Mutating a minibinder against a Cafeteria roenbergensis protein

The target was a ubiquitin-like protease family profile domain-containing protein from Cafeteria roenbergensis, possibly a single domain of it.

Target sequence: MSIYDFDTFWSKHPKTRGRCPRILEYDDVIRAKSIDSLFGKNNAIILFYPGKKIKNGLTGHYTCLIKIGDEYHYYDSYGDFIDKPKQYSGKQRNELYNEPGRRNSLIALLRKAQKEGAVIDYSHYKHQSDHPLVATCGRHCLTRCMRSDLTNDQYDGFITACAKKWKMDKDDAVSGIWNM

Starting binder sequence: MENLSPAELREAFEEFLRIVRKHSPEFYEKAREAYEPYRQSEPEDRRFVFEQAIKAARSYFGELPPELARFLDSL

The two are predicted to dock like this:
Amino acid sequence: MSIYDFDTFWSKHPKTRGRCPRILEYDDVIRAKSIDSLFGKNNAIILFYPGKKIKNGLTGHYTCLIKIGDEYHYYDSYGDFIDKPKQYSGKQRNELYNEPGRRNSLIALLRKAQKEGAVIDYSHYKHQSDHPLVATCGRHCLTRCMRSDLTNDQYDGFITACAKKWKMDKDDAVSGIWNM
Amino acid sequence: MENLSPAELREAFEEFLRIVRKHSPEFYEKAREAYEPYRQSEPEDRRFVFEQAIKAARSYFGELPPELARFLDSL
């Protein structure tokens, strides 16, 4: 799922509202002065962790961040903790991310927001299967952003109910939502 | 737990993981895997990660096992 695909899917879906969430790369996190500067006018952003080039494109992973008032809700469809997805970016890029004196990180930005009074939450729920060819992380993020009114706990309830009602796993559920 | 030294913070998180493991090996494995990359991070980042792990445990268990609740109250 490419950045181009996000805007196309969002604009076509009958239940989405407003503009597609901002699609950012982790390099934008490193350069940001504050967590709020990443959001702009949106209450949701999608973060891309570029990986290695392969024969048919670029591997990588998507996560998202939802702002509800003074609360920031981090979502990774694998249920991995904040910043763990940097591992998808390979050794060389990770060395650049971690150089002294040139670093922000998503954790650092969120910790600063928390020090200023924000509530920070992350999703521990595993919604995406571990299969190496499952490329649903973008569709999981779009679905999470479409329900940006929900906390991570409430969203887990929502997507679990969808999967149960439709008699499919959560990967198939979000694929159906964004292939209509 | 804001008053814990870096050494005390490390010990507290290890004890947290030990107690969690007794009550849910499944959640333990997830928490351990999420935390491991941050083991060598600055104390402030490690404190933040620990706080988030505690919140995730509260969500996961609903009501904390008494042993875990007593431990967290002691911090």
């Amino acid at each position: 799922m490419s950045i181009y695909d996000f805007d196309t899917f969002w604009s076509k879906h009958p239940k989405t509202r407003g503009r597609c969430p901002r699609i950012l790369e982790y390099d934008d996190v490193i350069r940001a002065k504050s967590i709020d500067s990443l959001f702009g006018k949106n209450n949701a952003i999608i973060l891309f962790y570029p990986g290695k080039k392969i024969k048919n494109g670029l591997t990588g992973h998507y996560t998202c961040l939802i702002k509800i008032g003074d609360e920031y809700h981090y979502y990774d469809s694998y249920g991995d903790f904040i910043d763990k997805p940097k591992q998808y970016s390979g050794k060389q890029r990770n060395e650049l991310y971690n150089e002294p004196g040139r670093r922000n990180s998503l954790i650092a930005l969120l910790r600063k927001a928390q020090k200023e009074g924000a509530v920070i939450d992350y999703s521990h729920y595993k919604h995406q299967s571990d299969h190496p060819l499952v490329a649903t992380c973008g569709r999981h993020c779009l679905t999470r952003c479409m329900r940006s009114d929900l906390t991570n706990d409430q969203y887990d309830g929502f997507i679990t109910a969808c999967a149960k009602k439709w008699k499919m796993d959560k990967d198939d559920a979000v694929s159906g939502i964004w292939n209509m | 737990m804001e008053n814990l030294s870096p050494a005390e913070l490390r010990e507290a998180f290890e004890e947290f993981l030990r107690i969690v493991r007794k009550h849910s090996p499944e959640f333990y494995e997830k928490a351990r895997e999420a935390y491991e990359p941050y083991r060598q991070s600055e104390p402030e980042d490690r404190r933040f990660v620990f706080e988030q792990a505690i919140k995730a445990a509260r969500s996961y268990f609903g009501e904390l096992p008494p042993e875990l609740a007593r431990f967290l109250d002691s911090l």

All structures and binding effects here were computed rather than measured, and the predictions may be mistaken.

The first mutant was F48L, in helix 3 of the binder, where the phenylalanine lay against target residues I82, I107, R111, Q114 and I120. It was predicted to weaken binding greatly. The mutant could not be placed reliably on the target. Leucine is also hydrophobic, so in this parent sequence the fit may have depended on side-chain shape as well.

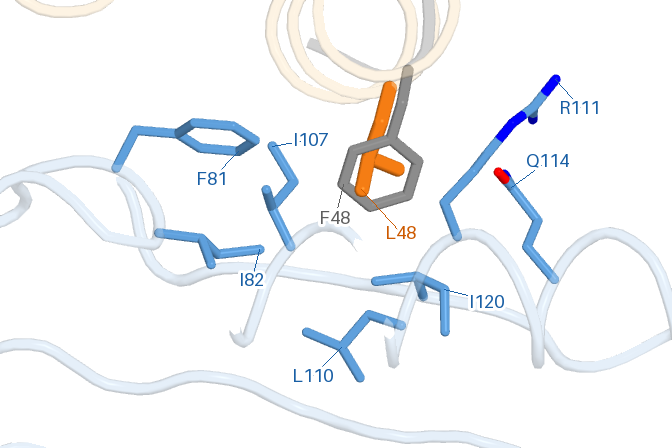
F48L near target residues I82, I107, R111, Q114 and I120, with the old side chain in gray, the new one in orange and the target's residues in blue. Only one of the repeated predictions is pictured each time, with dashes for its possible hydrogen bonds; only those that persist from model to model count as bonds in the text.

Q52K, also in helix 3, replaced a glutamine that touched the target's F81, I120 and Y122 and hydrogen-bonded to the I120 backbone. The result was a large predicted loss, with no dependable bound structure. Lysine would bring a charge among nonpolar and aromatic side chains, probably with a cost for shedding its surrounding water.

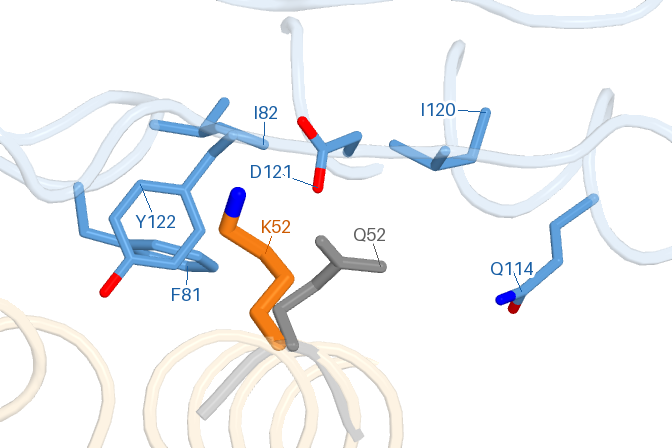
Q52K laid onto the parent's pose, near target residues F81, I120 and Y122.

In helix 2, K30I removed a lysine that hydrogen-bonded to the backbone of target H124. This mutation was predicted to strengthen binding, and the mutant became the parent sequence. The isoleucine rested against H124. Elsewhere, binder P37 met target F81, and both S41 and the P37 backbone hydrogen-bonded to target N104, while binder Y38 lost target I107 and binder E44 lost its salt bridge to target R111. The benefit may have come from this resettling of the interface as much as from the isoleucine itself.

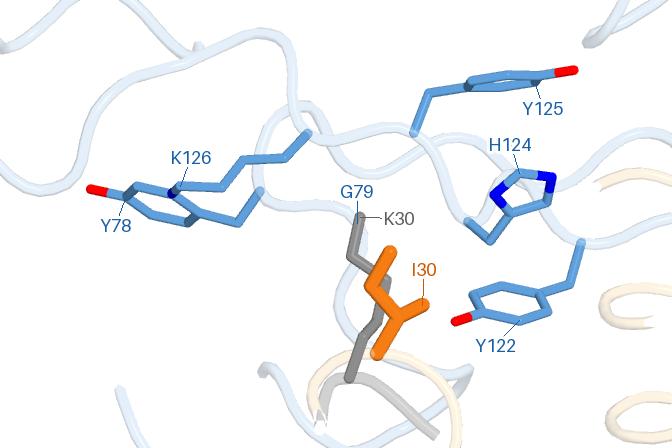
K30I with target residues Y122, H124 and Y125.

F27V shortened a helix 2 side chain that leaned on target H124 in the new parent sequence. Binding was predicted to weaken. Valine made no lasting contact with the target, and binder S59 lost hydrogen bonds to target Y125 and D153, although binder Q52 picked up target Y122. The larger ring probably helped steady this end of the interface.

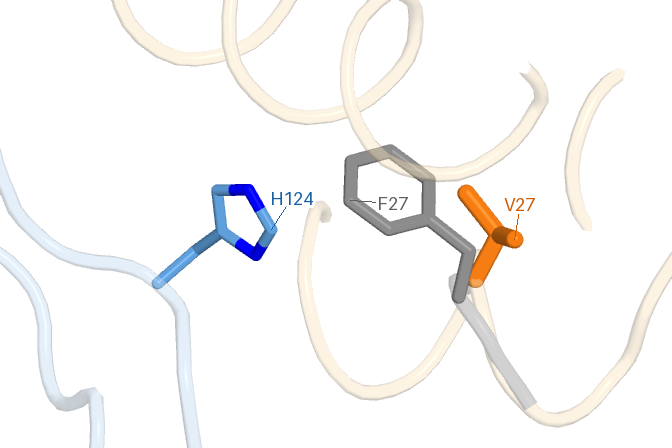
F27V beside target H124.

A34L+P37M+Q52R+Y60L spanned helices 2 and 3. Binder A34, P37 and Q52 all touched target F81, with P37 also bonded to N104 and Q52 to I120, while binder Y60 lay against target H124. A large loss was predicted, and the binder's position became uncertain. Arginine at 52 may have posed the same charge problem as lysine, and larger side chains could have crowded F81, but the effects could not be separated.

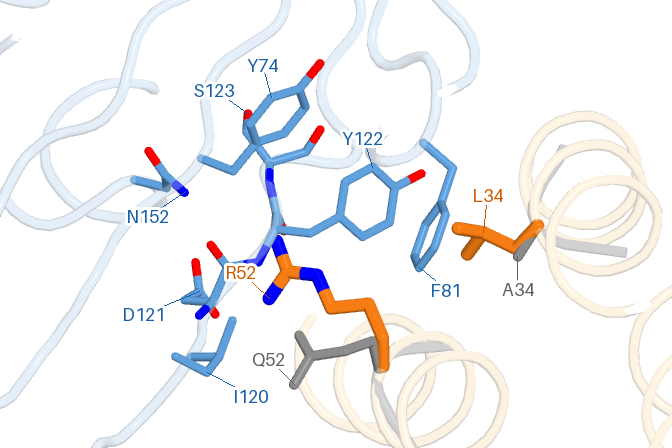
Q52R and A34L laid onto the parent's pose, near target residues F81, I120 and Y122.

Q40K+E42R+F48M+E51D came next. Binder Q40 in helix 2 only grazed target R103 and N104, E42 in the following loop grazed G101, and E51 in helix 3 grazed Q114. Binder F48 sat against target I107, L110, R111, Q114 and I120. Together the mutations were predicted to weaken binding sharply, and no trustworthy complex emerged. Added positive charge near the target's R102 and R103 was one possible cause, and the change at 48 was another.

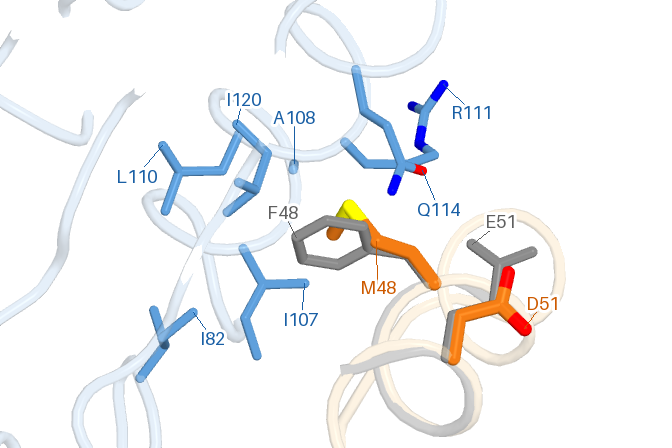
F48M and E51D laid onto the parent's pose, near target residues I107, L110, R111, Q114 and I120.

E51R reversed the charge of the helix 3 glutamate that brushed target Q114. It gave a large predicted loss and no reliable binding arrangement. So faint a contact did not explain this. Charge acts at a distance, however, and the arginine may have been repelled by target R111, a helical turn from Q114.

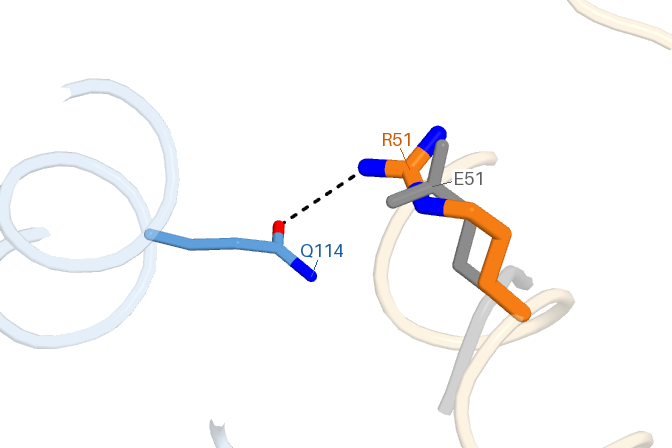
E51R beside target Q114.

F48Y added a hydroxyl to the binder ring that lay against target I107, L110, R111, Q114 and I120. Predicted binding was much weaker, and the model found no convincing placement. The hydroxyl may have lacked room or a hydrogen-bond partner in this largely nonpolar patch.

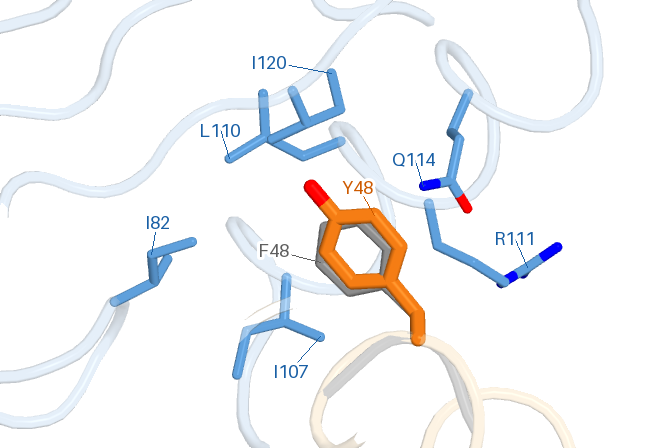
F48Y laid onto the parent's pose, near target residues I107, L110, R111, Q114 and I120.

P37I replaced the helix 2 proline that touched target F81 and bonded through its backbone to N104. This brought a large predicted gain and was carried forward as the parent sequence. Isoleucine kept both interactions and also reached target K84 and I107. Binder I30 gained target Y122, and binder E42 settled against target G101 and hydrogen-bonded to its backbone. The branched side chain probably covered the hydrophobic surface around F81 and I107 more fully, and removing proline may also have made the helix more regular.

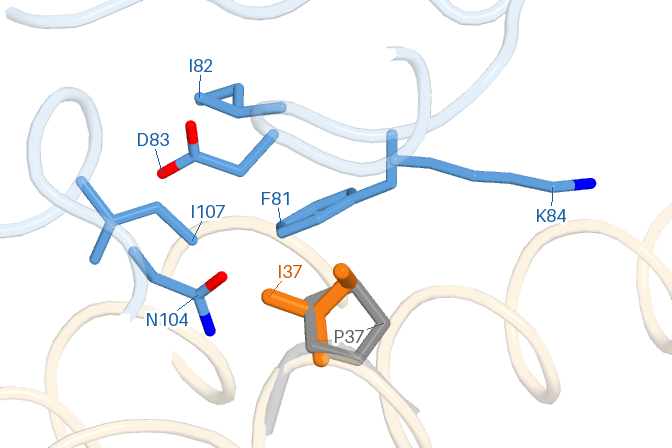
P37I with target residues F81, K84, N104 and I107.

I30K restored the original lysine where the binder's isoleucine now touched target Y122 and H124. Predicted binding was essentially unchanged, and the parent sequence was retained. The lysine lay along target G79, hydrogen-bonded to the Y78 and G79 backbones and formed a salt bridge with D80, while binder F27 contacted H124. Polar contacts apparently made up for nonpolar ones, so the earlier advantage of isoleucine seemed to depend on the rest of the binder.

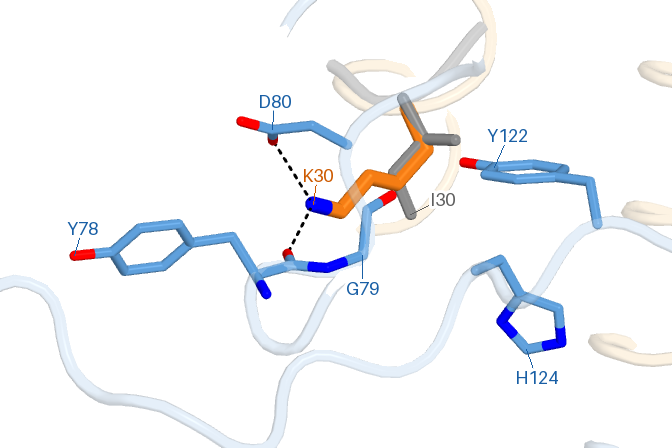
I30K with target residues Y78, G79, D80, Y122 and H124.

Q40S shortened the helix 2 glutamine that skimmed target R103 and N104. It made little difference to predicted binding and was not adopted. Serine formed a hydrogen bond to N104, but a bond at the rim of an interface competes with water and may have added little.

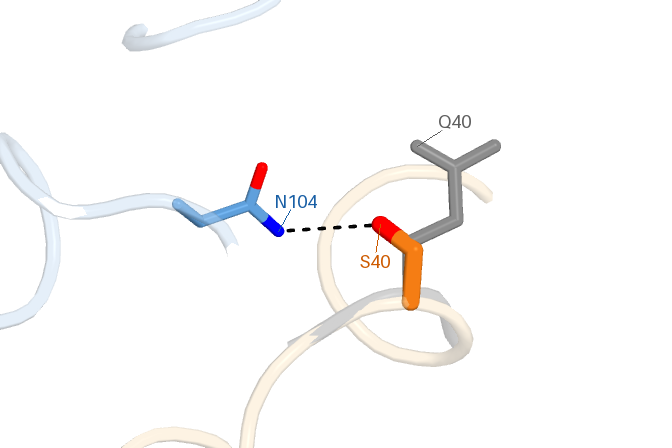
Q40S beside target N104.

E33N changed a helix 2 glutamate that rested on target K84 and formed a salt bridge with it, while also sitting near the negative charge of target D80. The prediction was neutral, so the parent sequence stayed. Asparagine kept touching K84 and hydrogen-bonded to the target's F81 backbone. That bond and the relief of repulsion probably balanced the lost salt bridge.

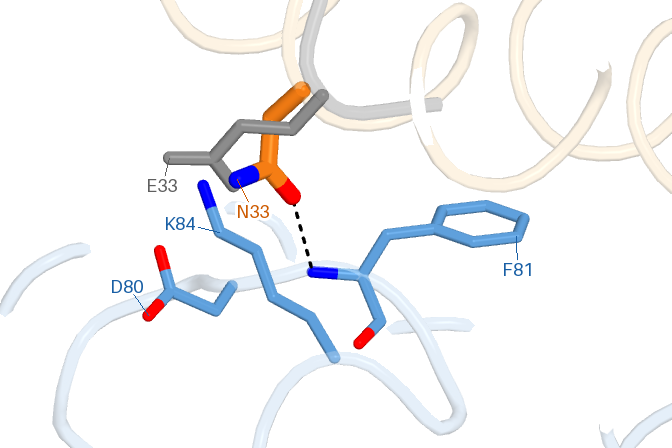
E33N with target residues D80, F81 and K84.

I30K+E33N+Q40S+Q52V combined the preceding helix 2 mutations with one in helix 3. In the parent sequence, I30 touched target Y122 and H124, E33 paired with K84, Q40 skimmed R103 and N104, and Q52 lay against F81 and I120. The combination produced a predicted gain and became the parent sequence. Binder K30 bonded to the target's Y78 backbone, N33 to the F81 backbone and S40 to N104, while V52 nestled against F81, I120 and Y122. Binder E36 now supplied a salt bridge to target K84, E51 bonded to Q114 and F27 contacted H124, though K55 lost its bond to the I120 backbone. A small nonpolar residue plausibly suited position 52, but Q52V was never tried alone, and the individually neutral mutations may have helped in combination.

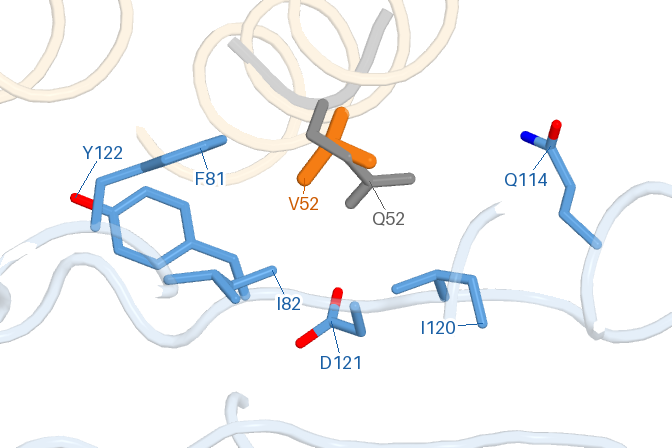
Q52V with target residues F81, I120 and Y122.

F48V removed the binder's ring from its site against target I107, L110, R111, Q114 and I120. Predicted binding held about level, and the mutation was not kept. Valine reached only R111 and Q114. Binder I37 lost target I107, and binder E42 lost bonds to the R102 and R103 backbones, while binder K55 and S59 gained target V119 and Y125, respectively. These contacts did not readily explain why valine was tolerated when leucine was not. The improved parent sequence may have relied less on position 48, but leucine was not retested in it.

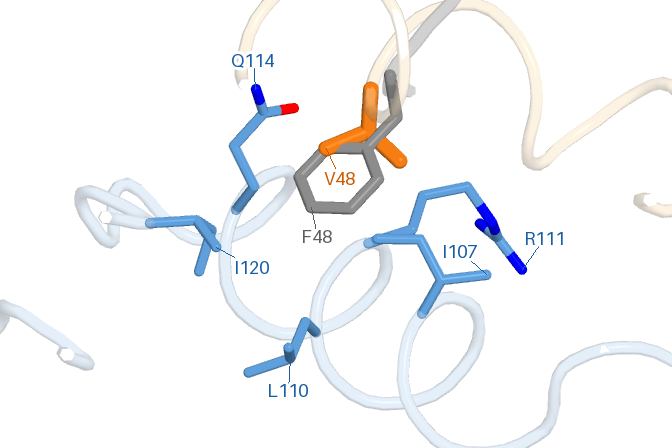
F48V with target residues I107, L110, R111, Q114 and I120.

K30Q+D45S+F48R+Y60L altered contacts across the interface. Binder K30 had met target Y78 and G79, D45 had touched I107 and A108 and formed a salt bridge with R111, F48 had covered the neighboring patch, and Y60 had leaned on H124. The mutant was predicted to weaken binding severely and had no well-defined position on the target. Removing an acid and adding an arginine beside R111 could have turned attraction into repulsion, though no single mutation could be blamed.

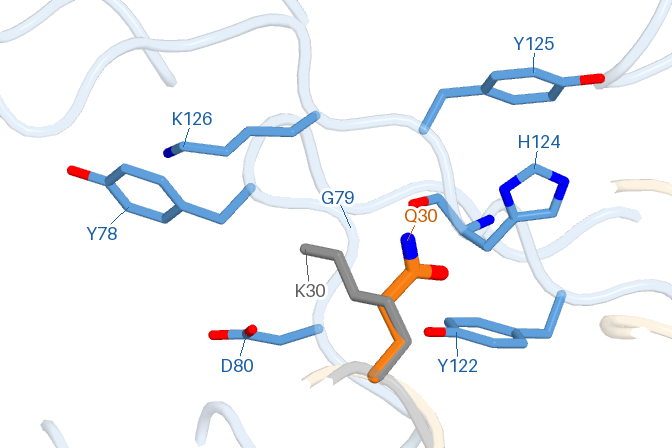
K30Q laid onto the parent's pose, near target residues Y78, G79 and D80.

In I37P+E44D+D45L+V52G, the binder residues replaced were I37, which touched target F81, D83, K84 and I107; E44, which grazed R111; D45, which paired with R111; and V52, which met F81, I120 and Y122. A large predicted loss followed, with no credible bound model. The mutant undid the favorable P37I, removed the acid at 45 and put flexible glycine within helix 3. Any of these could have contributed.

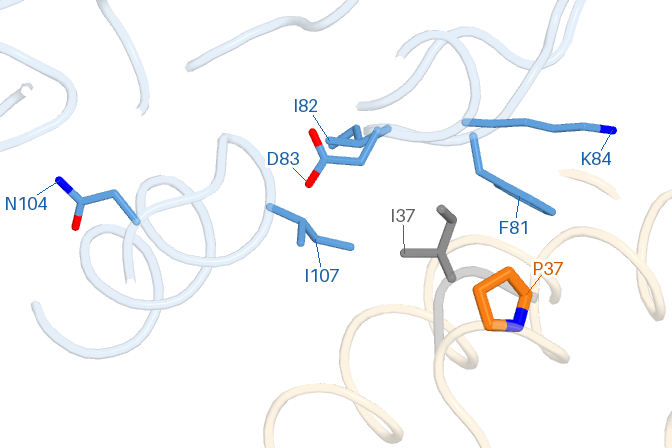
I37P with target residues F81, D83, K84 and I107.

A56S added a hydroxyl to the helix 3 alanine lying against target Y122. No clear change in binding was predicted, and the parent sequence stood. Serine kept the same contact without gaining a hydrogen bond, suggesting that either small residue fit.

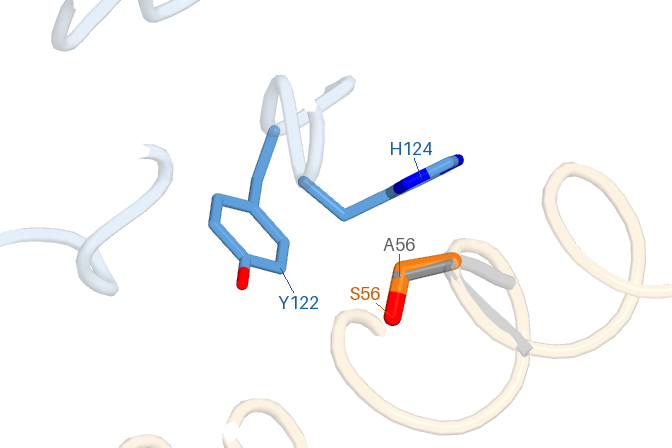
A56S with target residues Y122 and H124.

K55A removed a helix 3 lysine that formed a salt bridge with target D121. The predicted effect on binding was negligible, and the mutation was left out. Alanine made no persistent target contact. The salt bridge was probably exposed to water and worth little, and alanine suits a helix well.

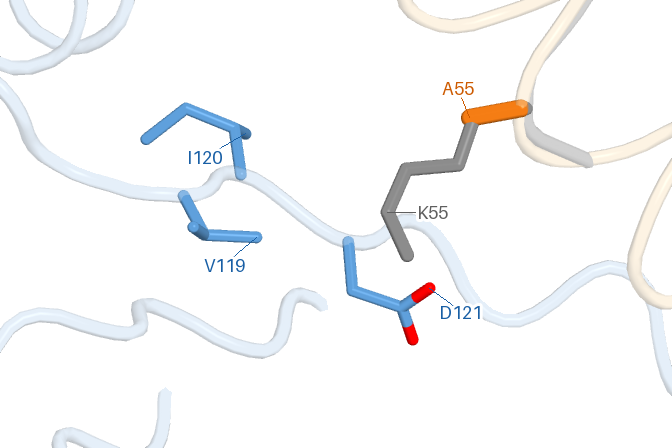
K55A with target residues V119, I120 and D121.

The best design overall was the parent sequence produced by I30K+E33N+Q40S+Q52V. With position 30 back to lysine, it differed from the start by E33N+P37I+Q40S+Q52V. It was predicted to bind much more strongly than the starting binder, with a confidently modelled interface.

Final binder sequence: MENLSPAELREAFEEFLRIVRKHSPEFYEKARNAYEIYRSSEPEDRRFVFEVAIKAARSYFGELPPELARFLDSL

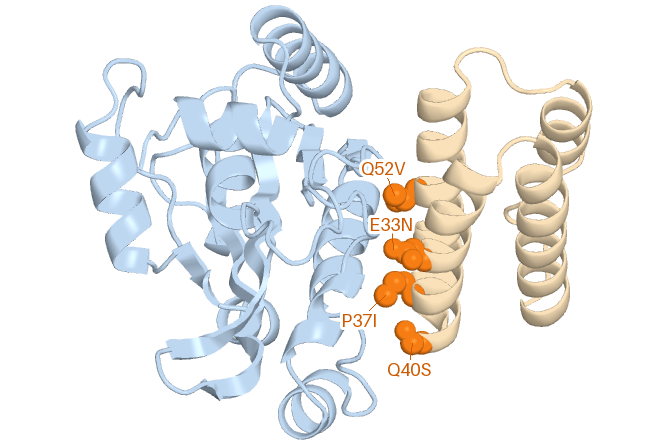
The whole final complex, with the target in pale blue, the binder in pale orange and the side chains that differ from the start as orange spheres.

The predictions favored a binder that covered the target's F81, I107, I120 and Y122 with well-fitting nonpolar side chains from helices 2 and 3. Isoleucine at binder position 37 had the strongest support from a single mutation. Valine at 52 belonged to the best combination, with A34 and V49 also against target F81. Phenylalanine at 48 gave broad coverage, although valine matched it in the best design. Near target Y122 and H124, the models favored keeping the ring at binder position 27 and accepted alanine or serine at 56.

Around this core, the best design placed acids at binder positions 42 and 45 against target R103 and R111, though neither was tested alone. The polar rim was more forgiving, accepting lysine or isoleucine at 30 once I37 was present, glutamate or asparagine at 33, glutamine or serine at 40, and lysine or alanine at 55. Adding or removing one hydrogen bond or salt bridge there often left predicted binding unchanged. The predictions argued against positive charge at binder positions 51 and 52, proline at 37, valine at 27 and, at least in the earlier parent sequences, leucine or tyrosine at 48.